The target is a DUF1735 domain-containing protein from Chitinophagaceae; DUF marks a domain of unknown function. The binder is a 75-residue minibinder.

Target sequence: MKYIIPFALIFLSACLKNEVTLDYSGIKPVIVIPNANWPVKGYAPQLTDSVAGITRLNVYARVSHEKPLDKDVRVKFVIDNAQAEQYNNQWGADYRLLPANCYQANAMEITIPAGTQQVLLPVTIIPGNMDPQYNYILPVSIASADGYTVGANFKTMIFTLKGR

Starting binder sequence: GMYGIEFPDSPDPKAQEIINKYEHAYHIRLQNVQDKEEMKKIITEVLKALEEELEKKGFGDTAKEVAQLLEAFLN

In silico complex, binder last:
Amino acid sequence: MKYIIPFALIFLSACLKNEVTLDYSGIKPVIVIPNANWPVKGYAPQLTDSVAGITRLNVYARVSHEKPLDKDVRVKFVIDNAQAEQYNNQWGADYRLLPANCYQANAMEITIPAGTQQVLLPVTIIPGNMDPQYNYILPVSIASADGYTVGANFKTMIFTLKGR
Amino acid sequence: GMYGIEFPDSPDPKAQEIINKYEHAYHIRLQNVQDKEEMKKIITEVLKALEEELEKKGFGDTAKEVAQLLEAFLN
């Protein structure tokens, strides 16, 4: 019986560079929302009180890499209704998608300049247009980043807001 | 919880480069991971390796911040 050879090959494979090192320098940059909460965190964020003093939600875009890039990266965002549906299904919730007249977000686009690691896209909430009877969800996802890889588990920020 | 792994900042550019390298590794390694226990293992490995390199490179105060982050994450 000659099963020893397969075991030795398994040990050799375990010594591959990407298996035995945590130094990913030289690996391609990844564009992320640096504190993205969906789906990677797996639980509902606390419901945010939008009327009592929160008129801005902050969406960041980051070049995840050991150093900033030497050229601009244009990051485009979308309101990601599919993620809102998945969120509601996962938690048995019925948050309503925040209507477009309840926020402003600078054409849903921002540029990370060369030499800069991350930037802020401010999203201004307009509470007077919100119905106080309902709770809302605003799912913001990176749609594209000038052909750079977008981090699949780090591309969506979900906000949940009380109507006021 | 697994919520809000927020890597520390440093005013020292060399320490910040080390932090950015491990945050990048975190984003790469978790890119397609959905299993909660595998996420926990990867995050623990990244934070331990970050703490070790910061300590080795003479950034002990920053390494202490990472150790506190890891302890909070595990508890």

The target site mixes strands and loops. Val30, Val32 and Phe154 offer nonpolar surface, Arg62, Glu66 and Lys67 carry charge, and Ser64 and Asn153 offer hydrogen bonds. The binder meets it mostly through its first helix. Structures and outcomes alike are computed, from predicted models judged at the binding interface, and nothing here is measured. Each round edits the current lead, the best design so far.

## Round 1: Y3L, A25T, H27V

Problem: Y3L is in a binder loop; A25T and H27V are on helix 1. What happens when all three change?

Solution: Predicted affinity is essentially unchanged, so the current lead stays. Binder His27 packs on the target's Val32, Ser64 and Phe154 and hydrogen-bonds to Ser64. Val27 loses that bond but keeps the packing and adds Val30. Thr25 gives up Ala25's packing on Tyr24. A plausible reading is that nonpolar contact at 27 offsets the lost polar one.

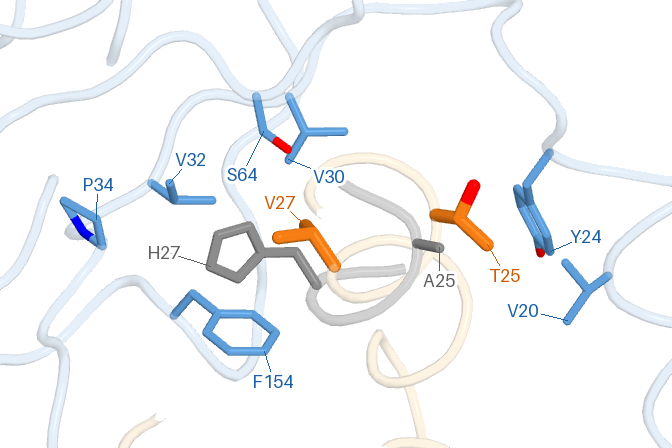
Edits H27V and A25T near the target's Val32, Ser64, Phe154 and Tyr24, with old side chains gray, new ones orange and target residues blue. These views use one predicted model apiece and draw its polar contacts as dashes; only those that persist from model to model count as bonds in the text.

## Round 2: Y3L, E23D

Problem: Y3L returns, now with E23D on helix 1. Does a shorter acid serve as well?

Solution: The pair is predicted to be harmless, no better and no worse, and the lead is kept. Glu23 forms a salt bridge with the target's Arg62. Asp23 keeps it and adds hydrogen bonds to Ser64. Residue 3 has no steady contact either way. The retained negative charge probably explains the tie, though the extra bonds bring no visible gain.

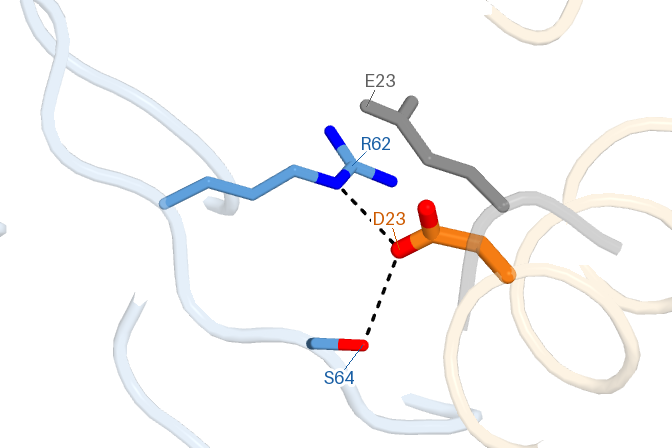
Edit E23D beside the target's Arg62 and Ser64.

## Round 3: Q31M, I43V

Problem: Q31M is near the end of helix 1, and I43V is on helix 2. Does swapping a polar side chain for a nonpolar one at 31 matter?

Solution: The new design is predicted to bind better. Gln31 makes only weak contacts with target residues 149 to 153, whereas Met31 packs on Val30 and Thr149, and its backbone hydrogen-bonds to Asn153. Met's nonpolar side chain likely suits Val30. Residue 43 has no steady contact before or after, so its share is unknown. Both edits carry forward in the new current lead.

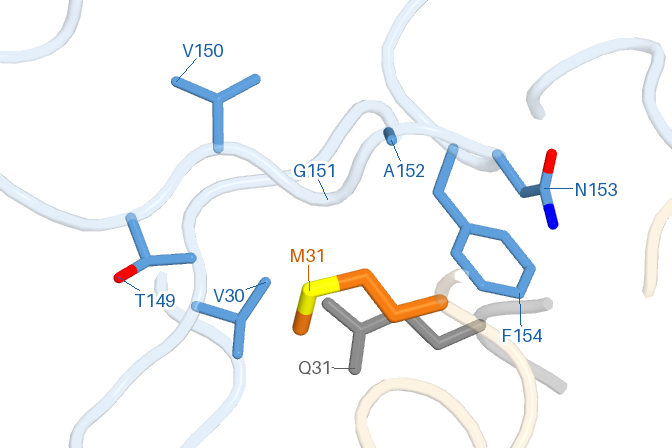
Edit Q31M among the target's Val30, Thr149 and Asn153.

## Round 4: Y3E, I28Q, R29G

Problem: Y3E is in the loop, while I28Q and R29G are on helix 1. Can the lead absorb them?

Solution: Together they are predicted to diminish binding, and none is kept. Ile28 packs on the target's Tyr24, Ile27 and Val30; Gln28 makes only slight contact with the last two. Gly29 loses Arg29's packing on Tyr24, while Glu3 keeps Lys41 and adds Tyr43. The binder also shifts. Putting a polar side chain against nonpolar neighbors at 28 may contribute, but the edits are not separated.

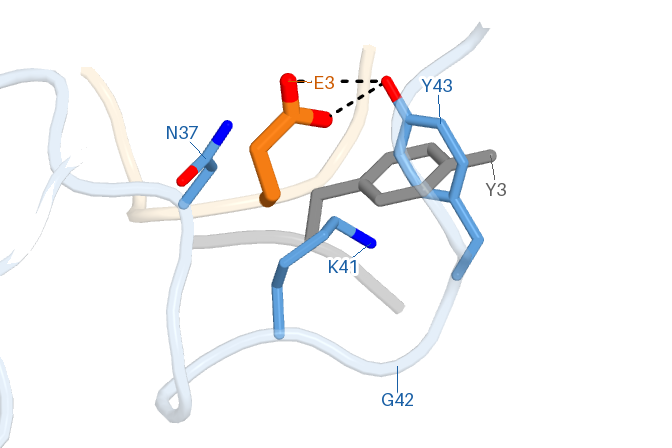
Edit Y3E near the target's Lys41 and Tyr43.

## Round 5: K21N, Y26W, M31W

Problem: All three edits are on helix 1, and two bring in tryptophan. Is more aromatic surface useful here?

Solution: Predicted affinity decreases sharply, and the lead stands. Yet Trp26 still packs on the target's Phe154, Trp31 touches more residues than Met31, and Asn21 gains contact with Leu22. Elsewhere, Asn20 loses its hydrogen bond to Arg62 and its packing on Glu66 as the binder shifts. Trp's bulk may force that shift, but the contacts can't say at which position.

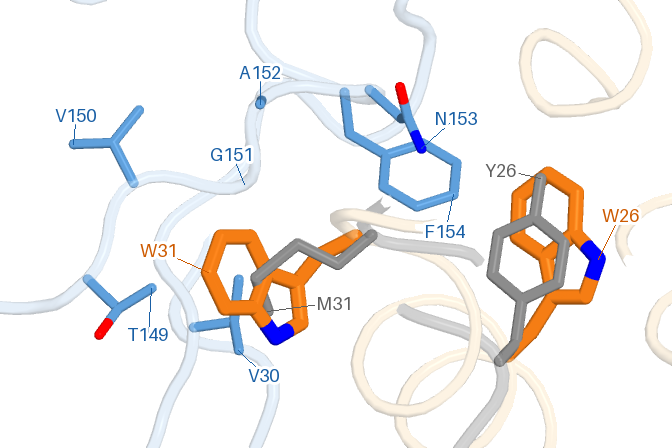
Edits M31W and Y26W near the target's Val30, Thr149, Asn153 and Phe154.

## Round 6: G4D, H24T

Problem: G4D is in the loop and H24T is on helix 1. Can a smaller polar side chain replace His24?

Solution: The pair is predicted to bind worse and is dropped. His24 packs on the target's Ile27, Ser64 and His65 and hydrogen-bonds to the backbone of Lys28. Thr24 keeps Ser64 and His65 but loses Ile27, and its hydrogen bond moves to the backbone of His65. Asp4 loses slight contact with Ala36 and Trp38. Thr's smaller size could explain the lost packing; the blame remains shared.

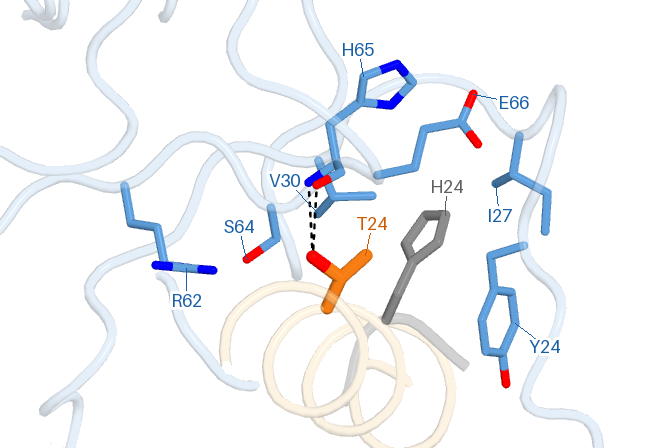
Edit H24T near the target's Ile27, Ser64 and His65.

## Round 7: Y22F, Y26E

Problem: Two tyrosines on helix 1 change, one to Phe and one to Glu. What does each contact lose?

Solution: This double edit is predicted to be harmful, so the lead remains. Phe22 packs on the target's Leu22 just as Tyr22 does. At 26, Tyr packs on Phe154, but Glu hardly reaches it. A charged side chain is a poor partner for an aromatic one, which makes Y26E the likelier cause, though not a proven one.

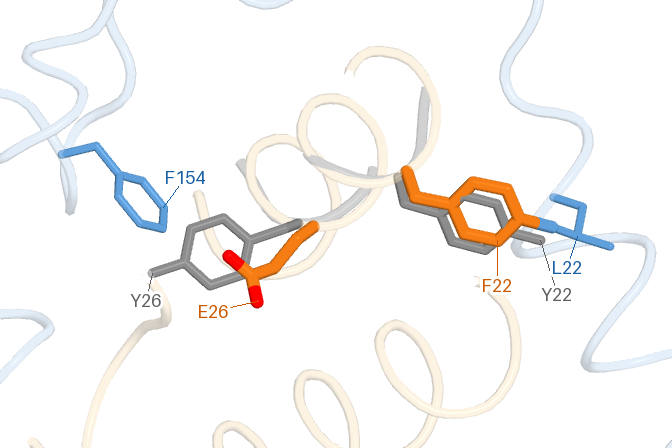
Edits Y22F and Y26E near the target's Leu22 and Phe154.

## Round 8: I5V, E17L, K36P

Problem: I5V is in the loop, E17L on helix 1 and K36P on helix 2. Does the lead need its charge at 17?

Solution: There is no real change in predicted affinity, and the lead stays put. Glu17 has a salt bridge with the target's Lys67 but sits near Glu66, a like charge. Leu17 drops both effects and still packs on the two residues. Losing an attraction and a repulsion together may roughly cancel. Residues 5 and 36 have little or no contact in either design.

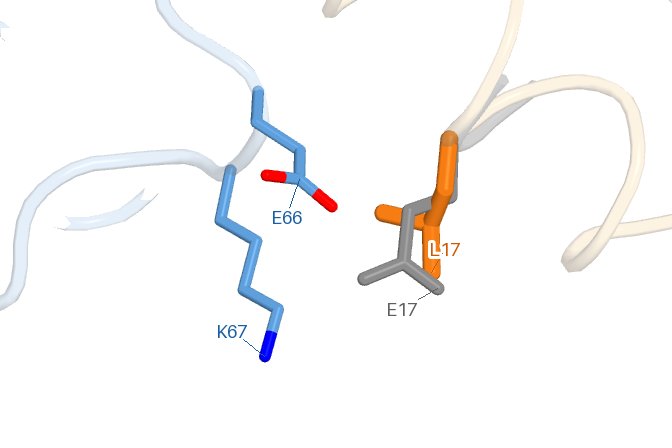
Edit E17L beside the target's Glu66 and Lys67.

## Round 9: A25Y, Y26M, H27Y

Problem: Three neighbors on helix 1 change at once. Can the aromatic side chain move from 26 to the positions on either side?

Solution: The trio is predicted to bind worse and is not adopted. Tyr25 still packs on the target's Tyr24, and Tyr27 keeps Val32, Ser64 and Phe154 but loses the hydrogen bond to Ser64. Met26 has no steady contact, so Tyr26's packing on Phe154 is gone. That loss may weigh most, but the round doesn't isolate it.

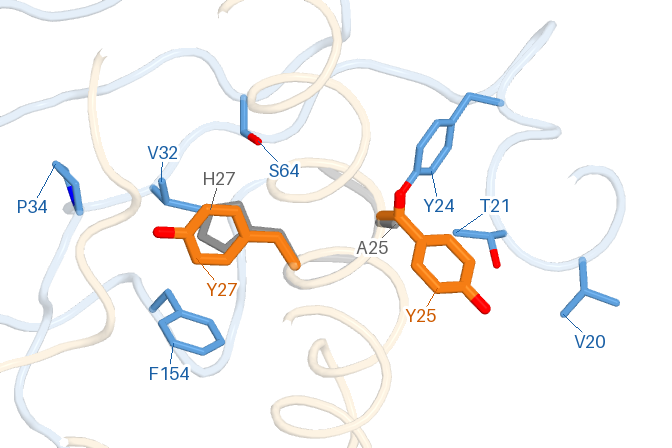
Edits H27Y and A25Y near the target's Tyr24, Val32, Ser64 and Phe154.

## Round 10: H24Y, K48E

Problem: H24Y is on helix 1 and K48E on helix 2. Is a larger aromatic side chain welcome at 24?

Solution: Predicted affinity decreases, and the lead is unchanged. Tyr24 of the binder packs on the target's Tyr24, Ser64, His65 and Glu66 and hydrogen-bonds to the backbones of Ile27 and Lys28. It loses His24's packing on Ile27, while Asn20 loses its packing on Glu66. These gains and losses don't clearly explain the drop.

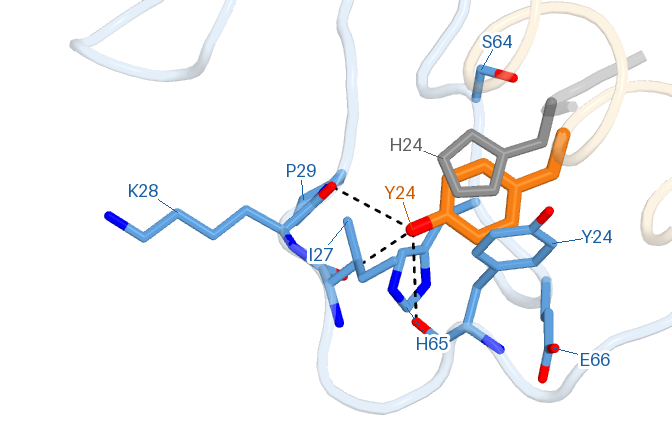
Edit H24Y near the target's Tyr24, Ile27, Lys28 and His65.

## Round 11: Y22F, H24F

Problem: Both helix 1 edits end in phenylalanine. Can position 24 do without any polar group?

Solution: The answer is predicted to be a tie, and the lead holds. Phe24 loses the hydrogen bond to the backbone of Lys28 but packs more widely, adding the target's Tyr24, Pro29 and Glu66. Phe22 again keeps Leu22. Broader nonpolar contact probably compensates for the missing bond.

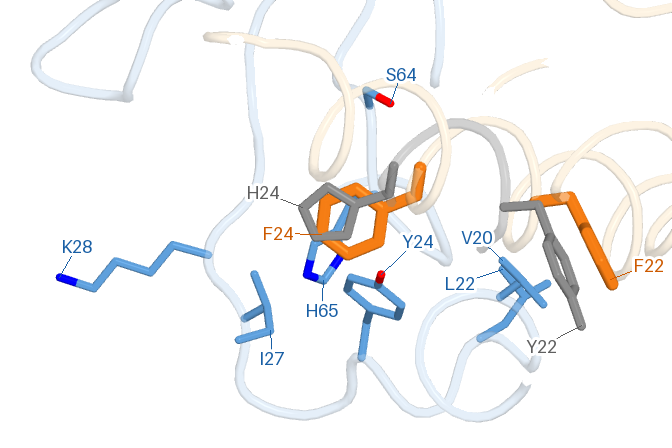
Edits H24F and Y22F near the target's Leu22, Tyr24, Ile27 and His65.

## Round 12: A25F, M31T, M39R

Problem: A25F and M31T are on helix 1, M39R on helix 2. What if Met31 becomes small and polar?

Solution: The set is predicted to diminish binding and goes no further. Thr31 loses the packing on the target's Val30 and Thr149 and the backbone hydrogen bond to Asn153. Phe25 trades Tyr24 for Leu22 and Ile27, and Arg39 loses Trp38 and Pro39. Less nonpolar contact at 31 and 39 is a reasonable explanation, with the shares unknown.

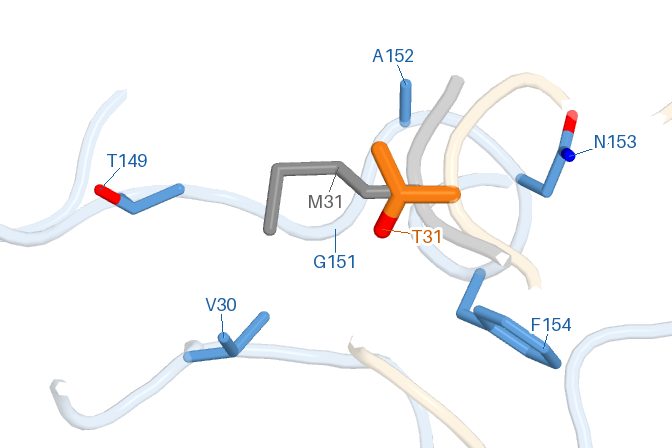
Edit M31T near the target's Val30, Thr149 and Asn153.

## Round 13: Y3G, G4P, A25I

Problem: Two loop edits, Y3G and G4P, join A25I on helix 1. Does this reshaped edge help?

Solution: The combination is predicted to boost binding. Pro4 packs on the target's Ala36, which Gly4 only grazes; Gly3 gives up Lys41. Ile25 still packs on Tyr24, and His24 gains packing and a hydrogen bond there as the binder shifts. Pro4's added nonpolar surface may help, but no single edit earns the credit. All three carry forward with Met31 and Val43 in the new current lead.

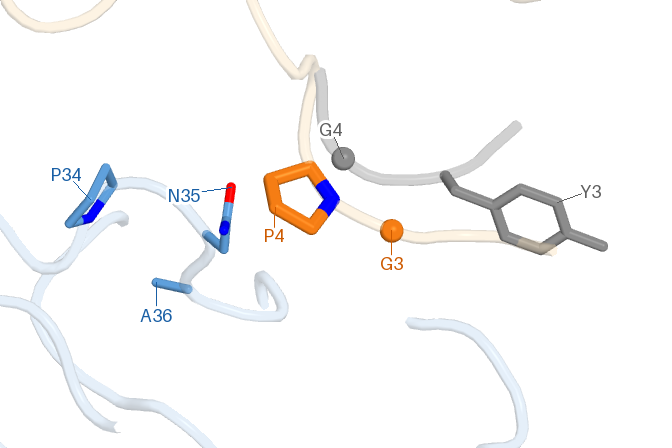
Edits Y3G and G4P near the target's Ala36, with the old binder laid onto the new pose.

## Round 14: E23M, M39E, F73L

Problem: E23M is on helix 1, M39E on helix 2 and F73L on helix 3. Is the acid at 23 essential?

Solution: Apparently not: the result is predicted to be level, and the lead stays. Met23 loses the salt bridge with the target's Arg62 but still packs on it. Glu39 loses Trp38, and residue 73 has no steady contact before or after. The packing kept at 23 may soften the lost charge pairing.

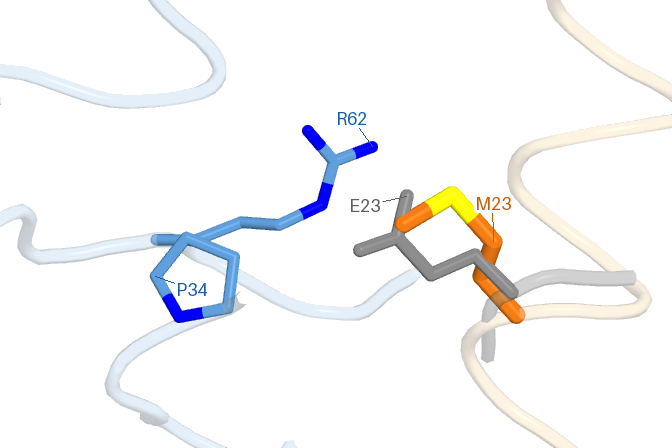
Edit E23M beside the target's Arg62.

## Round 15: H24S, I25L, R29Q

Problem: All three edits are on helix 1. Can a small side chain at 24 now work?

Solution: The trio is predicted to be harmless but no improvement, so it is not carried forward. Ser24 loses the target's Tyr24 and Ile27, yet hydrogen-bonds to Arg62, Gln117 and the backbone of His65. Leu25 swaps packing on Tyr24 for a backbone hydrogen bond. New polar contacts may balance the lost packing, even with Glu17's salt bridge to Lys67 gone.

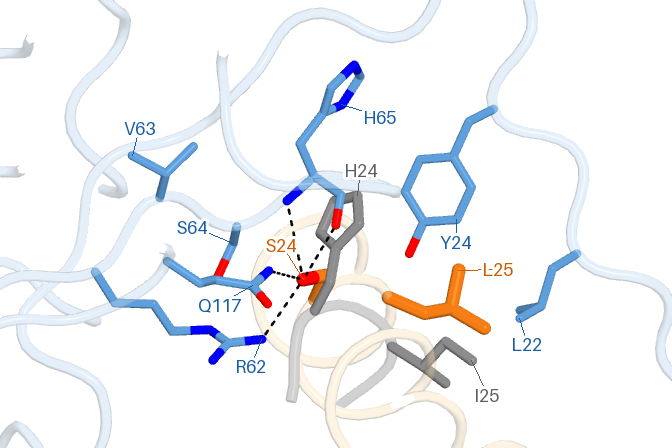
Edits H24S and I25L near the target's Tyr24, Arg62, His65 and Gln117.

## Round 16: M2F, N20E, V33Y

Problem: M2F and V33Y are in loops, N20E on helix 1. Do two new aromatics pay for the change at 20?

Solution: No; the design is predicted to bind far worse. Phe2 reaches the target's Phe154, and Tyr33 packs on Asn153 and Phe154 while keeping its backbone hydrogen bond. But Glu20 loses everything Asn20 has: hydrogen bonds to Arg62, Gln117 and the backbone of Glu66, plus packing on Glu66. Like charge near Glu66 may disfavor Glu20. The whole binding pose changes, so the edits can't be judged apart.

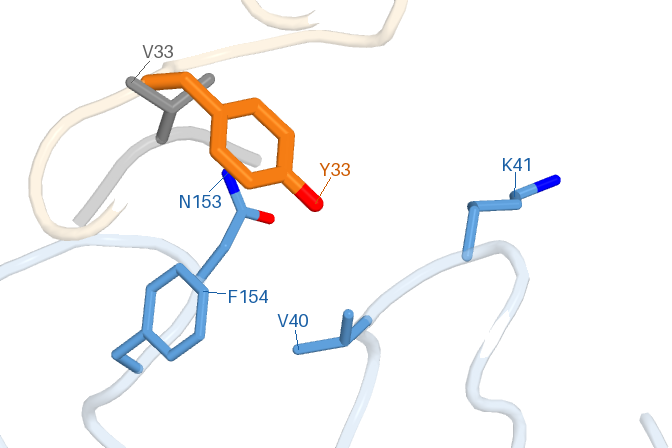
Edit V33Y near the target's Asn153 and Phe154, with the old binder laid onto the new pose.

## What this target wants

The overall best is the lead from round 13, which carries Y3G, G4P, A25I, Q31M and I43V and is predicted to bind better than the start.

Final binder sequence: GMGPIEFPDSPDPKAQEIINKYEHIYHIRLMNVQDKEEMKKIVTEVLKALEEELEKKGFGDTAKEVAQLLEAFLN

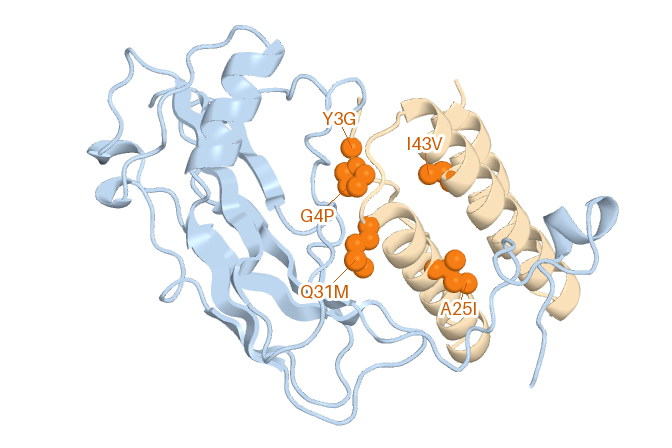
The whole final complex, target pale blue and binder pale orange, with side chains that differ from the start as orange spheres.

The predictions favor a first helix that fits the target's nonpolar patches while keeping its polar contacts. At 31, a flexible nonpolar Met against Val30 and Thr149 looks best; Trp and Thr both come with losses. At 26, keep Tyr against Phe154, since Trp, Glu and Met all sit in weaker designs. At 25, Ile belongs to the best design and Leu ties with it, while Tyr and Phe appear only in losing sets. A nonpolar 28, facing Ile27 and Val30, also seems wise.

Position 20 favors Asn, which bonds to Arg62 and Gln117; avoid an acid near Glu66. Positions 17 and 23 are more forgiving, as losing either salt bridge leaves the prediction level. Position 24 is hard to reduce to a rule: Phe and Ser tie, Thr and Tyr fall. Leu30 and Val33 hold Asn153 through their backbones, and Leu30 is never tested. Most edits come in groups, so these lessons are leanings, and whether any design truly binds remains unknown.